A surface that mixes exposed strand backbone, acidic side chains and scattered nonpolar groups poses a chemical problem: a binder must cover it while compensating the polar atoms that lose their water. Here that surface belongs to an ImmA/IrrE family metallo-endopeptidase from Bacillaceae, and the binder is an antibody Fv. All structures and binding effects described are computed, and none is measured.

Target sequence: MIPKQVKVAGLNYVVEEKPYVGINNNKNFLGACDYDQTTIEILENISDERKEEVFVHELTHAIFEAAGYDEQDEEMINRLGKVLNQVLKDNPNMLSERKSPPELETGGETVKAIQKSLLEAERKEARIKGMR

Starting Fv: VH: DVQLQESGPSLVKPSQTLSLTCSVTGDSVTSEPWSWIRKFPGNRLEYMGFVTPRGKPYYNPSLKSRISITRDTSKNQYYLDLNSVTTEDTATYYCANLGRDYWGQGTLVTVSA VL: DIVLTQSPATLSVTPGNSVSLSCRASQSVSFDLHWYQQKSHESPRLLIKYAKQLLSGIPSRFSGSGSGTDFTLSINSVETEDFGMYFCQQKKSWPYTFGGGTKLEIK

This is the structural model for those sequences.
């Protein structure tokens, strides 16, 4: 299941499922990443597994943009995104925030607090990338 | 837990500059895009512009060079300046983040001689 | 600029009846059409995004349909808390624009 939001280097990205994803009048995309609106778009009428692949692909675009890569090789993003998706699925909590004893675990609120604390990053002028 | 609050004058004379402040709590002005939207008498809404996380503004062409959206990251505030106002600029002004559906309460600004 | 024309301007309805609100775009906005509600003395609230996606917490009596240039917001069995202003908004093309609104009022 894909999240509804994700923080990338201090930027809050909203994740939206859409009935149609188009970039520059091309309407055959599965996803897109809008850096100015900090929005990741995912085509809604695809399998959950495919949505997860598309999400990680667009997230990889957002990460590269935040790291200062103005030009991104779509083939490289696709390959890295696939491997990264598998790494995340094989290691579901590998970077979890350390916690005091169990009395402090509140689930969704803890995740929310982590997301808010990551919201301070420099950012280059955005452009849209997408997965086909 | 994110709150937006508009502040500024409620009355501005024609030809002056309308200046408003949006104070943001619970989130950072550098982590998301932030907008100004106004509602005229008669319930017409206008998306005035927004500022990106890196501070690049986008303005509605209908406002041309009259509008400026800026921010102060140390105060976690962003601002609207609208120059050379007329009575047609009388409206309720909202600061907002539409991606999250966050809105301030709105502030009525009347432009009158 | 993309012009959104909402009709009717005012819609009077007895609670329990169903209504449909129209939004027509001057050019295609694909599915980038969103619906807001604004009650008296409140800020706008997003009800539906991308023409058809109901936001969490919005009652299921609200629904949206359409694509391209013709869009409809439907309210099945209007309740007293539903009265107020309804606006459509497009985010296909900058500048983003709103429709002129439909006032839903008690008959």
């Amino acid at each position: 299941m894909i999240p509804k939001q994700v923080k990338v280097a201090g930027l809050n990205y909203v994740v939206e499922e859409k009935p149609y994803v188009g970039i520059n009048n091309n309407k055959n995309f599965l996803g897109a990443c809008d850096y100015d609106q900090t929005t990741i778009e995912i085509l809604e009428n695809i399998s959950d597994e495919r949505k997860e692949e598309v999400f990680v692909h667009e997230l990889t675009h957002a990460i590269f943009e935040a790291a200062g890569y103005d030009e991104q090789d779509e083939e490289m993003i696709n390959r890295l995104g696939k491997v990264l998706n598998q790494v995340l699925k094989d290691n579901p909590n590998m970077l979890s925030e350390r916690k005091s004893p169990p009395e402090l675990e509140t689930g969704g609120e803890t995740v929310k607090a982590i997301q808010k604390s990551l919201l301070e990053a420099e950012r280059k002028e955005a452009r849209i990338k997408g997965m086909r | 837990d994110v709150q937006l609050q508009e502040s500024g004058p409620s009355l501005v004379k024609p030809s002056q500059t309308l200046s408003l402040t949006c104070s943001v709590t619970g989130d950072s002005v550098t982590s998301e895009p932030w907008s100004w939207i106004r509602k005229f008498p008669g319930n017409r809404l206008e998306y005035m512009g927004f500022v990106t996380p890196r501070g690049k503004p986008y303005y509605n062409p209908s406002l041309k060079s009259r509008i400026s959206i800026t921010r102060d990251t140390s105060k976690n505030q962003y601002y609207l300046d609208l120059n050379s106002v007329t009575t047609e600029d009388t409206a309720t002004y909202y600061c907002a983040n539409l991606g999250r559906d966050y809105w301030g309460q709105g502030t009525l600004v009347t432009v009158s001689a | 600029d993309i012009v959104l024309t909402q009709s009717p301007a005012t819609l009077s309805v007895t609670p329990g009846n169903s209504v449909s609100l129209s939004c027509r775009a001057s050019q295609s906005v694909s599915f980038d059409l969103h619906w807001y509600q604004q009650k008296s003395h409140e800020s706008p609230r997003l009800l539906i995004k991308y023409a058809k996606q109901l936001l969490s917490g919005i009652p299921s009596r609200f629904s949206g349909s359409g694509s391209g240039t013709d869009f409809t917001l439907s309210i099945n069995s209007v309740e007293t808390e539903d009265f107020g202003m309804y606006f459509c908004q497009q985010k296909k093309s900058w500048p983003y624009t709103f429709g002129g609104g439909t006032k839903l009022e008690i008959k």

Numbering runs sequentially along each chain, rather than by an antibody scheme. Each mutant is compared with the parent, meaning the best design up to that point.

The first mutant combines heavy-chain Arg54Val with light-chain Asp32Ile, and predicted binding is reduced. In the parent, Asp32 of CDR-L1 forms a salt bridge with target Lys18, while Arg54 of CDR-H2 has no consistent partner. Isoleucine cannot balance the lysine's charge, which is a plausible cost, but the mutant cannot be placed reliably and the replacements are not separated.

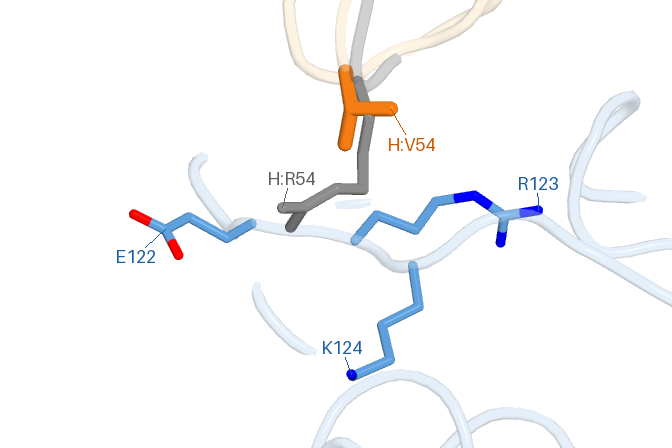
Heavy-chain Arg54Val is overlaid on the parent's pose near target Glu122, Arg123 and Lys124, with the old side chain gray, the new one orange and target residues blue. Here and below, any dashes link polar atoms that lie close in one sampled model; a bond that most other predictions lack is treated as absent in the text.

Pairing heavy-chain Ser31Val with light-chain Ser30Leu also reduces predicted binding. Heavy-chain Ser31, in CDR-H1, makes a main-chain hydrogen bond to the backbone of target Asn12, and light-chain Ser30, in CDR-L1, rests against target Tyr20. A branched valine might hinder the close approach of the backbones, although the mutant's binding geometry is too uncertain to show this.

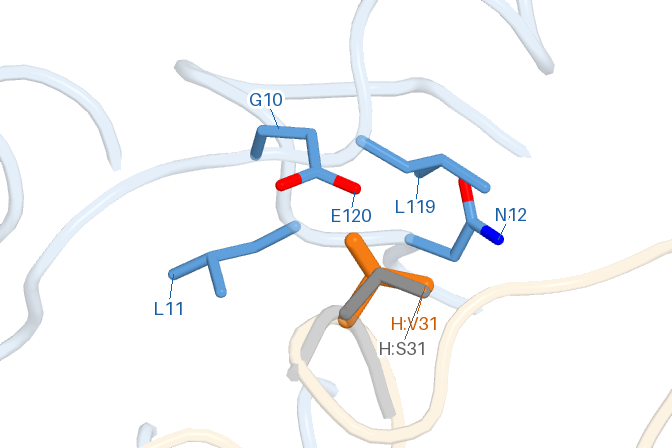
Heavy-chain Ser31Val is superimposed on the parent's pose beside target Gly10, Leu11 and Asn12.

With heavy-chain Thr30Lys and Ser31Gln, predicted binding is again reduced. The parent's Thr30 only grazes target Leu11, next to the backbone pairing made by heavy-chain Ser31. No dependable arrangement emerges for the mutant. Longer side chains may be hard to accommodate where CDR-H1 meets the target strand.

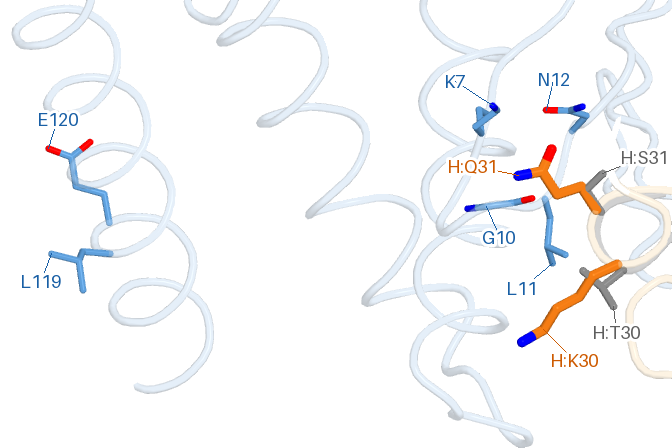
Heavy-chain Thr30Lys and Ser31Gln are shown with target Lys7, Gly10, Leu11 and Asn12.

The single replacement heavy-chain Thr52Asn improves predicted binding. Threonine at this CDR-H2 position simply lies against target Asp36, whereas asparagine keeps that contact and adds a hydrogen bond. Its amide reaches farther than the threonine hydroxyl and probably makes a better-placed donor for the carboxylate.

Nearby, heavy-chain Phe50 gains contact with target Asp36, and heavy-chain Ser31 gains a hydrogen bond to the backbone of target Gly10. Target Glu16 exchanges its hydrogen bond with light-chain Tyr50 for a salt bridge with light-chain Lys49. This mutant becomes the parent.

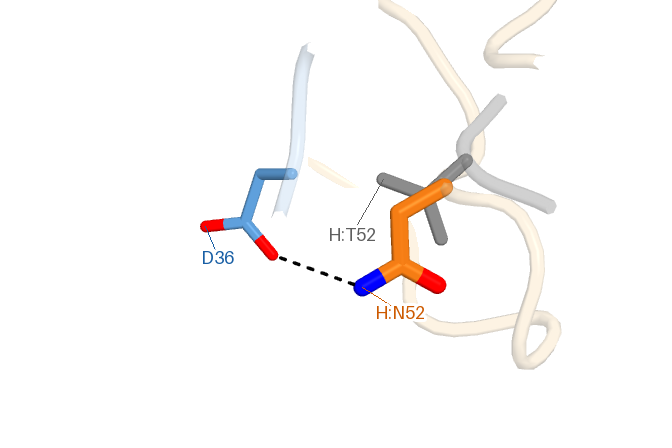
Heavy-chain Thr52Asn is shown beside target Asp36.

Light-chain Phe31Gly and Tyr50Val together greatly reduce predicted binding. In the parent, Phe31 of CDR-L1 covers target Pro19 and Tyr20, and Tyr50 of CDR-L2 lies along target Glu16 and Lys18. Aromatic rings offer broad faces to other rings and to the carbon stems of charged residues. Removing that surface is a likely cause, though the mutant has no trustworthy model and neither replacement is tested alone.

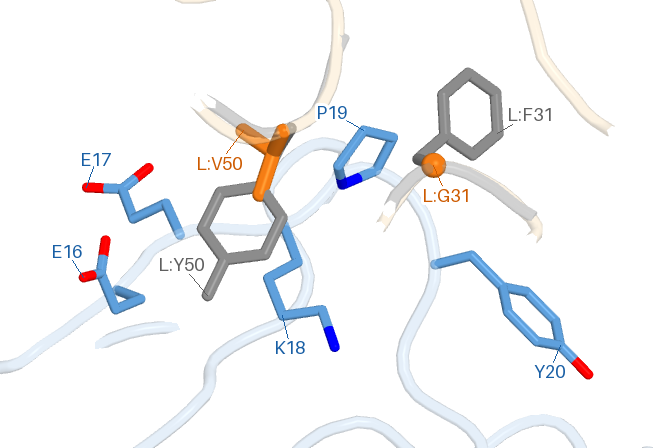
Light-chain Phe31Gly and Tyr50Val are laid onto the parent's pose along target Glu16 through Tyr20.

For heavy-chain Ser31Pro, predicted binding is sharply reduced. The serine hydrogen-bonds to the backbones of target Gly10 and Asn12. Proline has neither a hydroxyl nor a backbone NH, and it restricts the shape of the loop. The mutant's placement is unresolved, but disrupted backbone pairing would fit this result and those of the mutants containing valine or glutamine here.

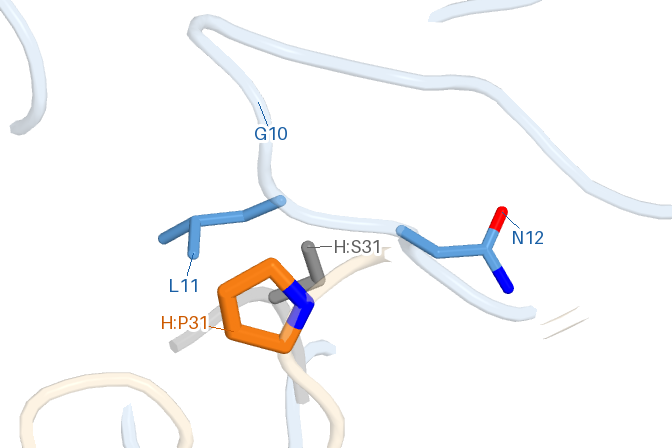
Heavy-chain Ser31Pro appears with target Gly10, Leu11 and Asn12.

The mutant carrying heavy-chain Arg54Tyr and Tyr58Arg shows reduced predicted binding. In the current parent, unlike the starting design, Arg54 forms salt bridges with target Glu65 and Asp70 and a hydrogen bond to the Glu65 backbone. Heavy-chain Tyr58 lies against target Asp36 and hydrogen-bonds to it. The exchange preserves the net charge of CDR-H2 yet yields no convincing complex, suggesting that the location of the charge and the ring matters.

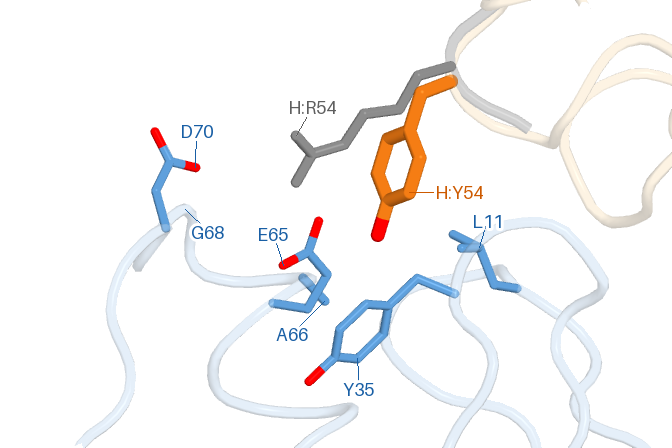
Heavy-chain Arg54Tyr is drawn among target Leu11, Tyr35, Glu65 and Asp70.

Introducing heavy-chain Asp27Trp and Asn52Leu strongly reduces predicted binding. Asp27, in CDR-H1, is only marginally in contact with target Asn12 in this parent, while heavy-chain Asn52 bonds to target Asp36. Leucine resembles asparagine in size but offers the carboxylate no donor. The bulky tryptophan may also contribute, and the mutant's contacts are too uncertain to decide.

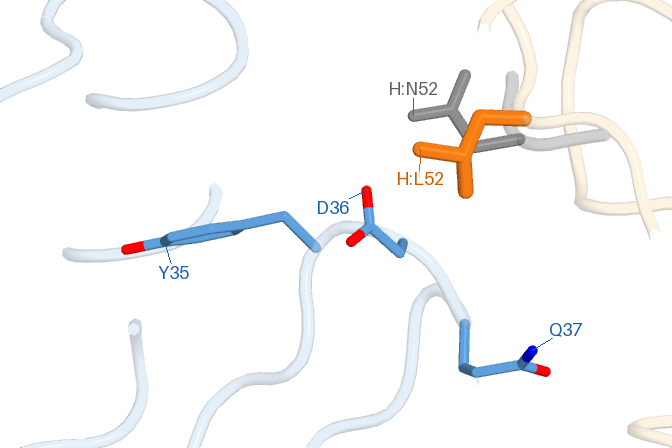
Heavy-chain Asn52Leu is overlaid on the parent's pose near target Tyr35, Asp36 and Gln37.

When heavy-chain Pro33Trp accompanies light-chain Tyr96Leu, predicted binding is greatly reduced. The compact proline of CDR-H1 sits against target Gln37 and Thr38, whereas the tyrosine of CDR-L3 just brushes Gln37. Tryptophan may be too large for the space that proline fills, but without a settled pose this remains conjecture.

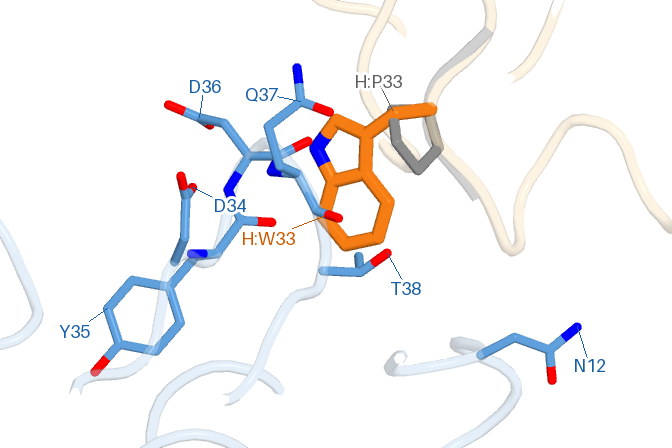
Heavy-chain Pro33Trp is placed on the parent's pose with target Asn12 and Asp34 through Thr38.

Heavy-chain Arg100Asn with light-chain Tyr96Gln gives reduced predicted binding. Arg100, in CDR-H3, hydrogen-bonds to target Gln5 and leans on target Val14. The shorter asparagine keeps the hydrogen bond but loses the nonpolar contact. Light-chain Gln96, like the tyrosine, scarcely reaches target Gln37. Target Glu16 switches back from light-chain Lys49 to Tyr50.

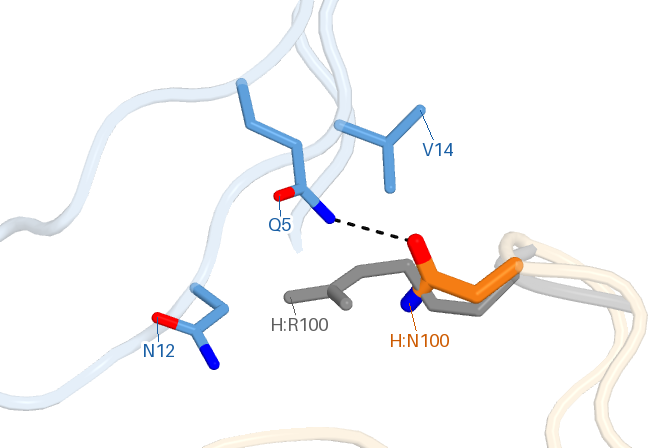
Heavy-chain Arg100Asn is shown with target Gln5, Asn12 and Val14.

Light-chain Tyr96Gln alone leaves predicted binding essentially unchanged, and the parent is retained. The faint contact with target Gln37 disappears, and target Glu16 makes the same switch of partners. The reduction in the preceding mutant therefore points to heavy-chain Arg100Asn, perhaps through its lost contact with target Val14.

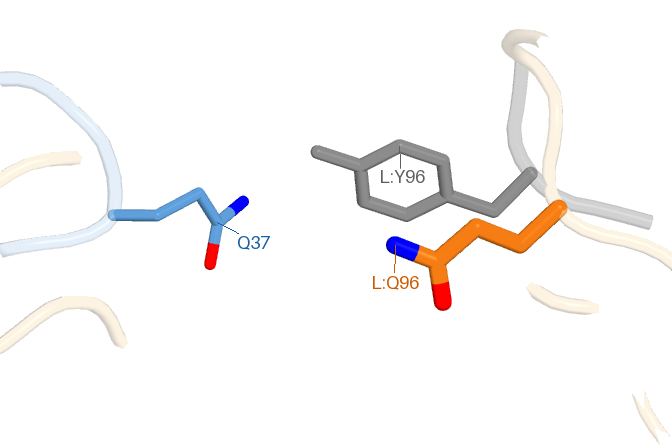
Light-chain Tyr96Gln is shown near target Gln37.

Combining heavy-chain Glu32Gln with light-chain Lys52Tyr greatly improves predicted binding. The lysine, in CDR-L2, has no stable target contact, but the tyrosine lays its ring against target Pro19 and hydrogen-bonds to target Glu44. In CDR-H1, Glu32 contacts and hydrogen-bonds to target Asn12, whereas Gln32 only skims target Asn12 and Thr38.

The Fv also shifts on the target. Heavy-chain Arg100 gives up its bond to target Gln5 and bonds to the backbones of target Asn12, Gln37 and Thr38, while heavy-chain Ser31 loses its bond to target Gly10. Neutralizing the glutamate may free the arginine to engage backbone carbonyls, and the tyrosine extends the interface, but their shares cannot be separated. Both replacements are carried forward.

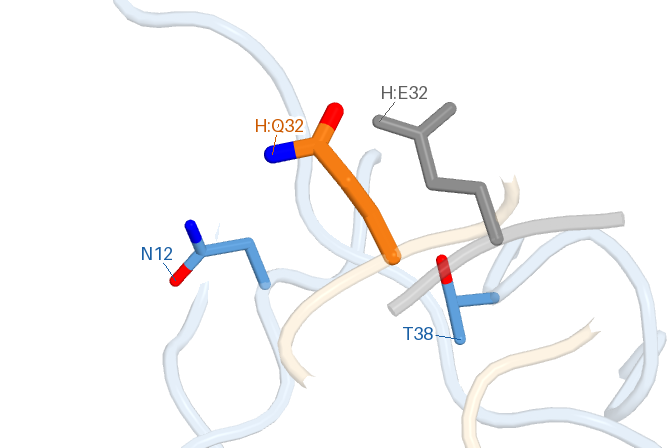
Heavy-chain Glu32Gln appears with target Asn12 and Thr38.

In the heavy-chain Gly99Lys mutant, predicted binding is reduced. The CDR-H3 glycine hardly meets target Glu16, whereas lysine forms a salt bridge with it and contacts target Thr39. Heavy-chain Gln32 also settles against target Asn12. However, heavy-chain Arg100 loses its bonds to the target Asn12 and Gln37 backbones and returns to Gln5, and heavy-chain Arg54 loses its salt bridge with target Asp70. The new ion pair apparently fails to repay these disturbances.

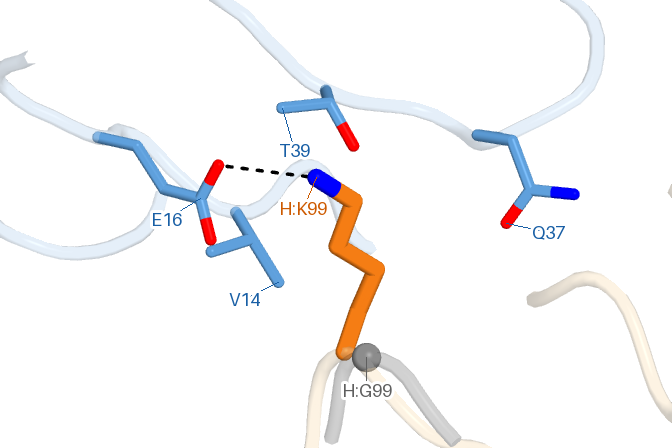
Heavy-chain Gly99Lys is drawn with target Val14, Glu16, Gln37 and Thr39.

Heavy-chain Thr30Ser plus light-chain Ser30Ile improves predicted binding. In this parent, light-chain Ser30 makes only glancing contact with target Tyr20, and isoleucine supplies a nonpolar surface that fits against it. Heavy-chain position 30 remains at the fringe of target Leu11, and heavy-chain Pro33 loses contact with target Thr38.

The isoleucine offers the more evident explanation, although it is not tested alone. The similar leucine appeared in an earlier mutant with reduced predicted binding, but in a different parent and alongside heavy-chain Ser31Val. Both new replacements enter the parent.

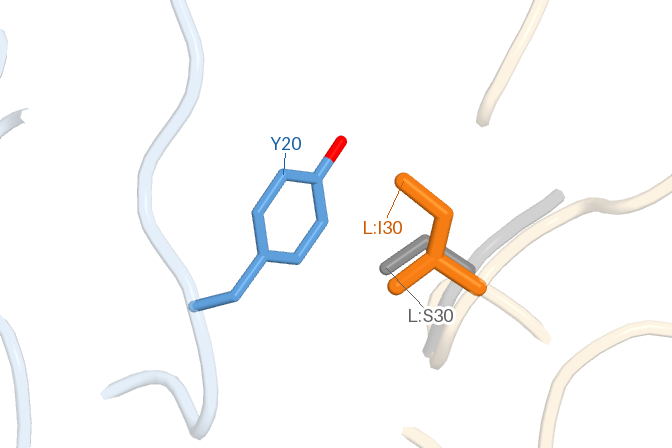
Light-chain Ser30Ile is shown beside target Tyr20.

The replacement heavy-chain Arg100Gln reduces predicted binding. Arginine bonds to the backbones of target Asn12, Gln37 and Thr38 and to the Thr38 side chain, while resting on target Val14. Glutamine makes only slight contact with target Gln5, Asn12, Val14 and Lys112. The Fv moves, bringing heavy-chain Arg54 near the like charge of target Arg127. As with asparagine, a shorter neutral amide seems unable to match arginine's reach and array of donors.

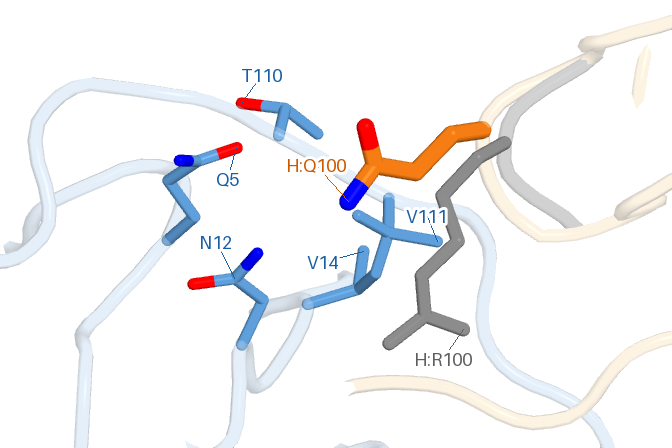
Heavy-chain Arg100Gln is shown near target Gln5, Asn12 and Val14, with the parent laid onto the mutant's pose.

With heavy-chain Asp27Lys and Arg54Val, predicted binding is greatly reduced. Asp27 hydrogen-bonds to target Asn12 in this parent, but lysine finds no lasting partner. Valine touches target Ala67 in place of the arginine's salt bridges with target Glu65 and Asp70 and its bond to the Glu65 backbone. The pose changes, and light-chain Lys92 loses a hydrogen bond to target Asn25. A small nonpolar contact probably cannot offset these combined polar losses.

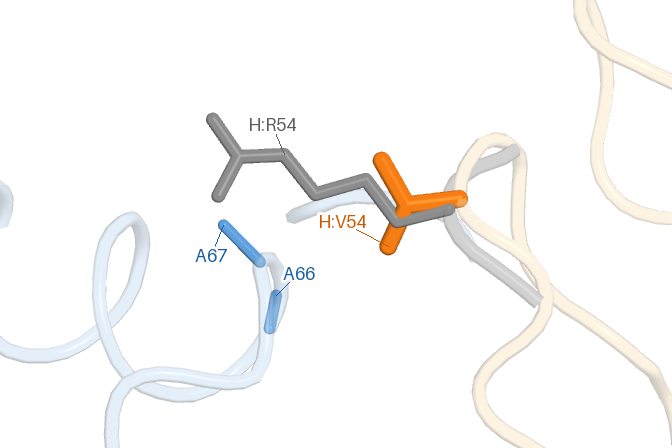
Heavy-chain Arg54Val is shown near target Ala66 and Ala67, with the parent laid onto the mutant's pose.

The best design overall carries heavy-chain Thr30Ser, Glu32Gln and Thr52Asn with light-chain Ser30Ile and Lys52Tyr. Its predicted binding is greatly improved over the start, and its interface is modelled with confidence.

Final Fv: VH: DVQLQESGPSLVKPSQTLSLTCSVTGDSVSSQPWSWIRKFPGNRLEYMGFVNPRGKPYYNPSLKSRISITRDTSKNQYYLDLNSVTTEDTATYYCANLGRDYWGQGTLVTVSA VL: DIVLTQSPATLSVTPGNSVSLSCRASQSVIFDLHWYQQKSHESPRLLIKYAYQLLSGIPSRFSGSGSGTDFTLSINSVETEDFGMYFCQQKKSWPYTFGGGTKLEIK

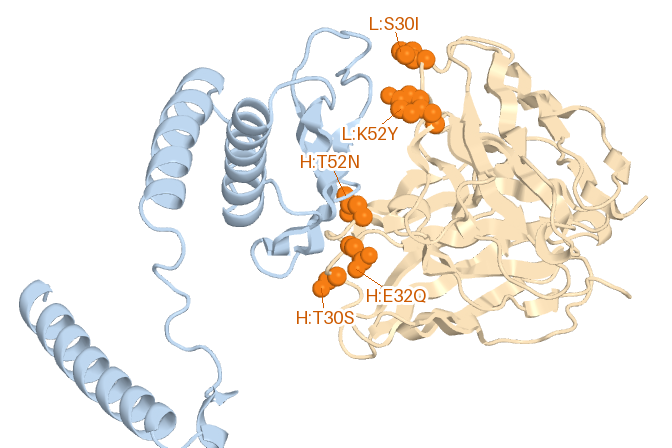
The final complex shows the target in pale blue and the binder in pale orange, with side chains that differ from the start as orange spheres.

The predictions favor a heavy chain that meets the target's polar groups with well-placed donors. Heavy-chain Asn52 and Tyr58 serve target Asp36, heavy-chain Arg54 pairs with target Glu65 and Asp70, and heavy-chain Arg100 reaches the target backbone at Asn12, Gln37 and Thr38. Compact residues appear to suit heavy-chain positions 31, 33 and 99, with Ser31 pairing against the target strand, and the preferred design has a neutral glutamine at heavy-chain position 32.

From the light chain, the predictions favor nonpolar and aromatic side chains (Ile30, Phe31, Tyr50 and Tyr52) over target Glu16 through Tyr20, with the tyrosines also bonding to target Glu16 and Glu44. Light-chain position 96 tolerates glutamine. The clearest changes to avoid are proline at heavy-chain position 31, shortening heavy-chain Arg100, and adding a salt bridge at the expense of existing bonds. Paired replacements also argue against removing the light-chain rings at positions 31 and 50 or making the partners of charged target residues nonpolar.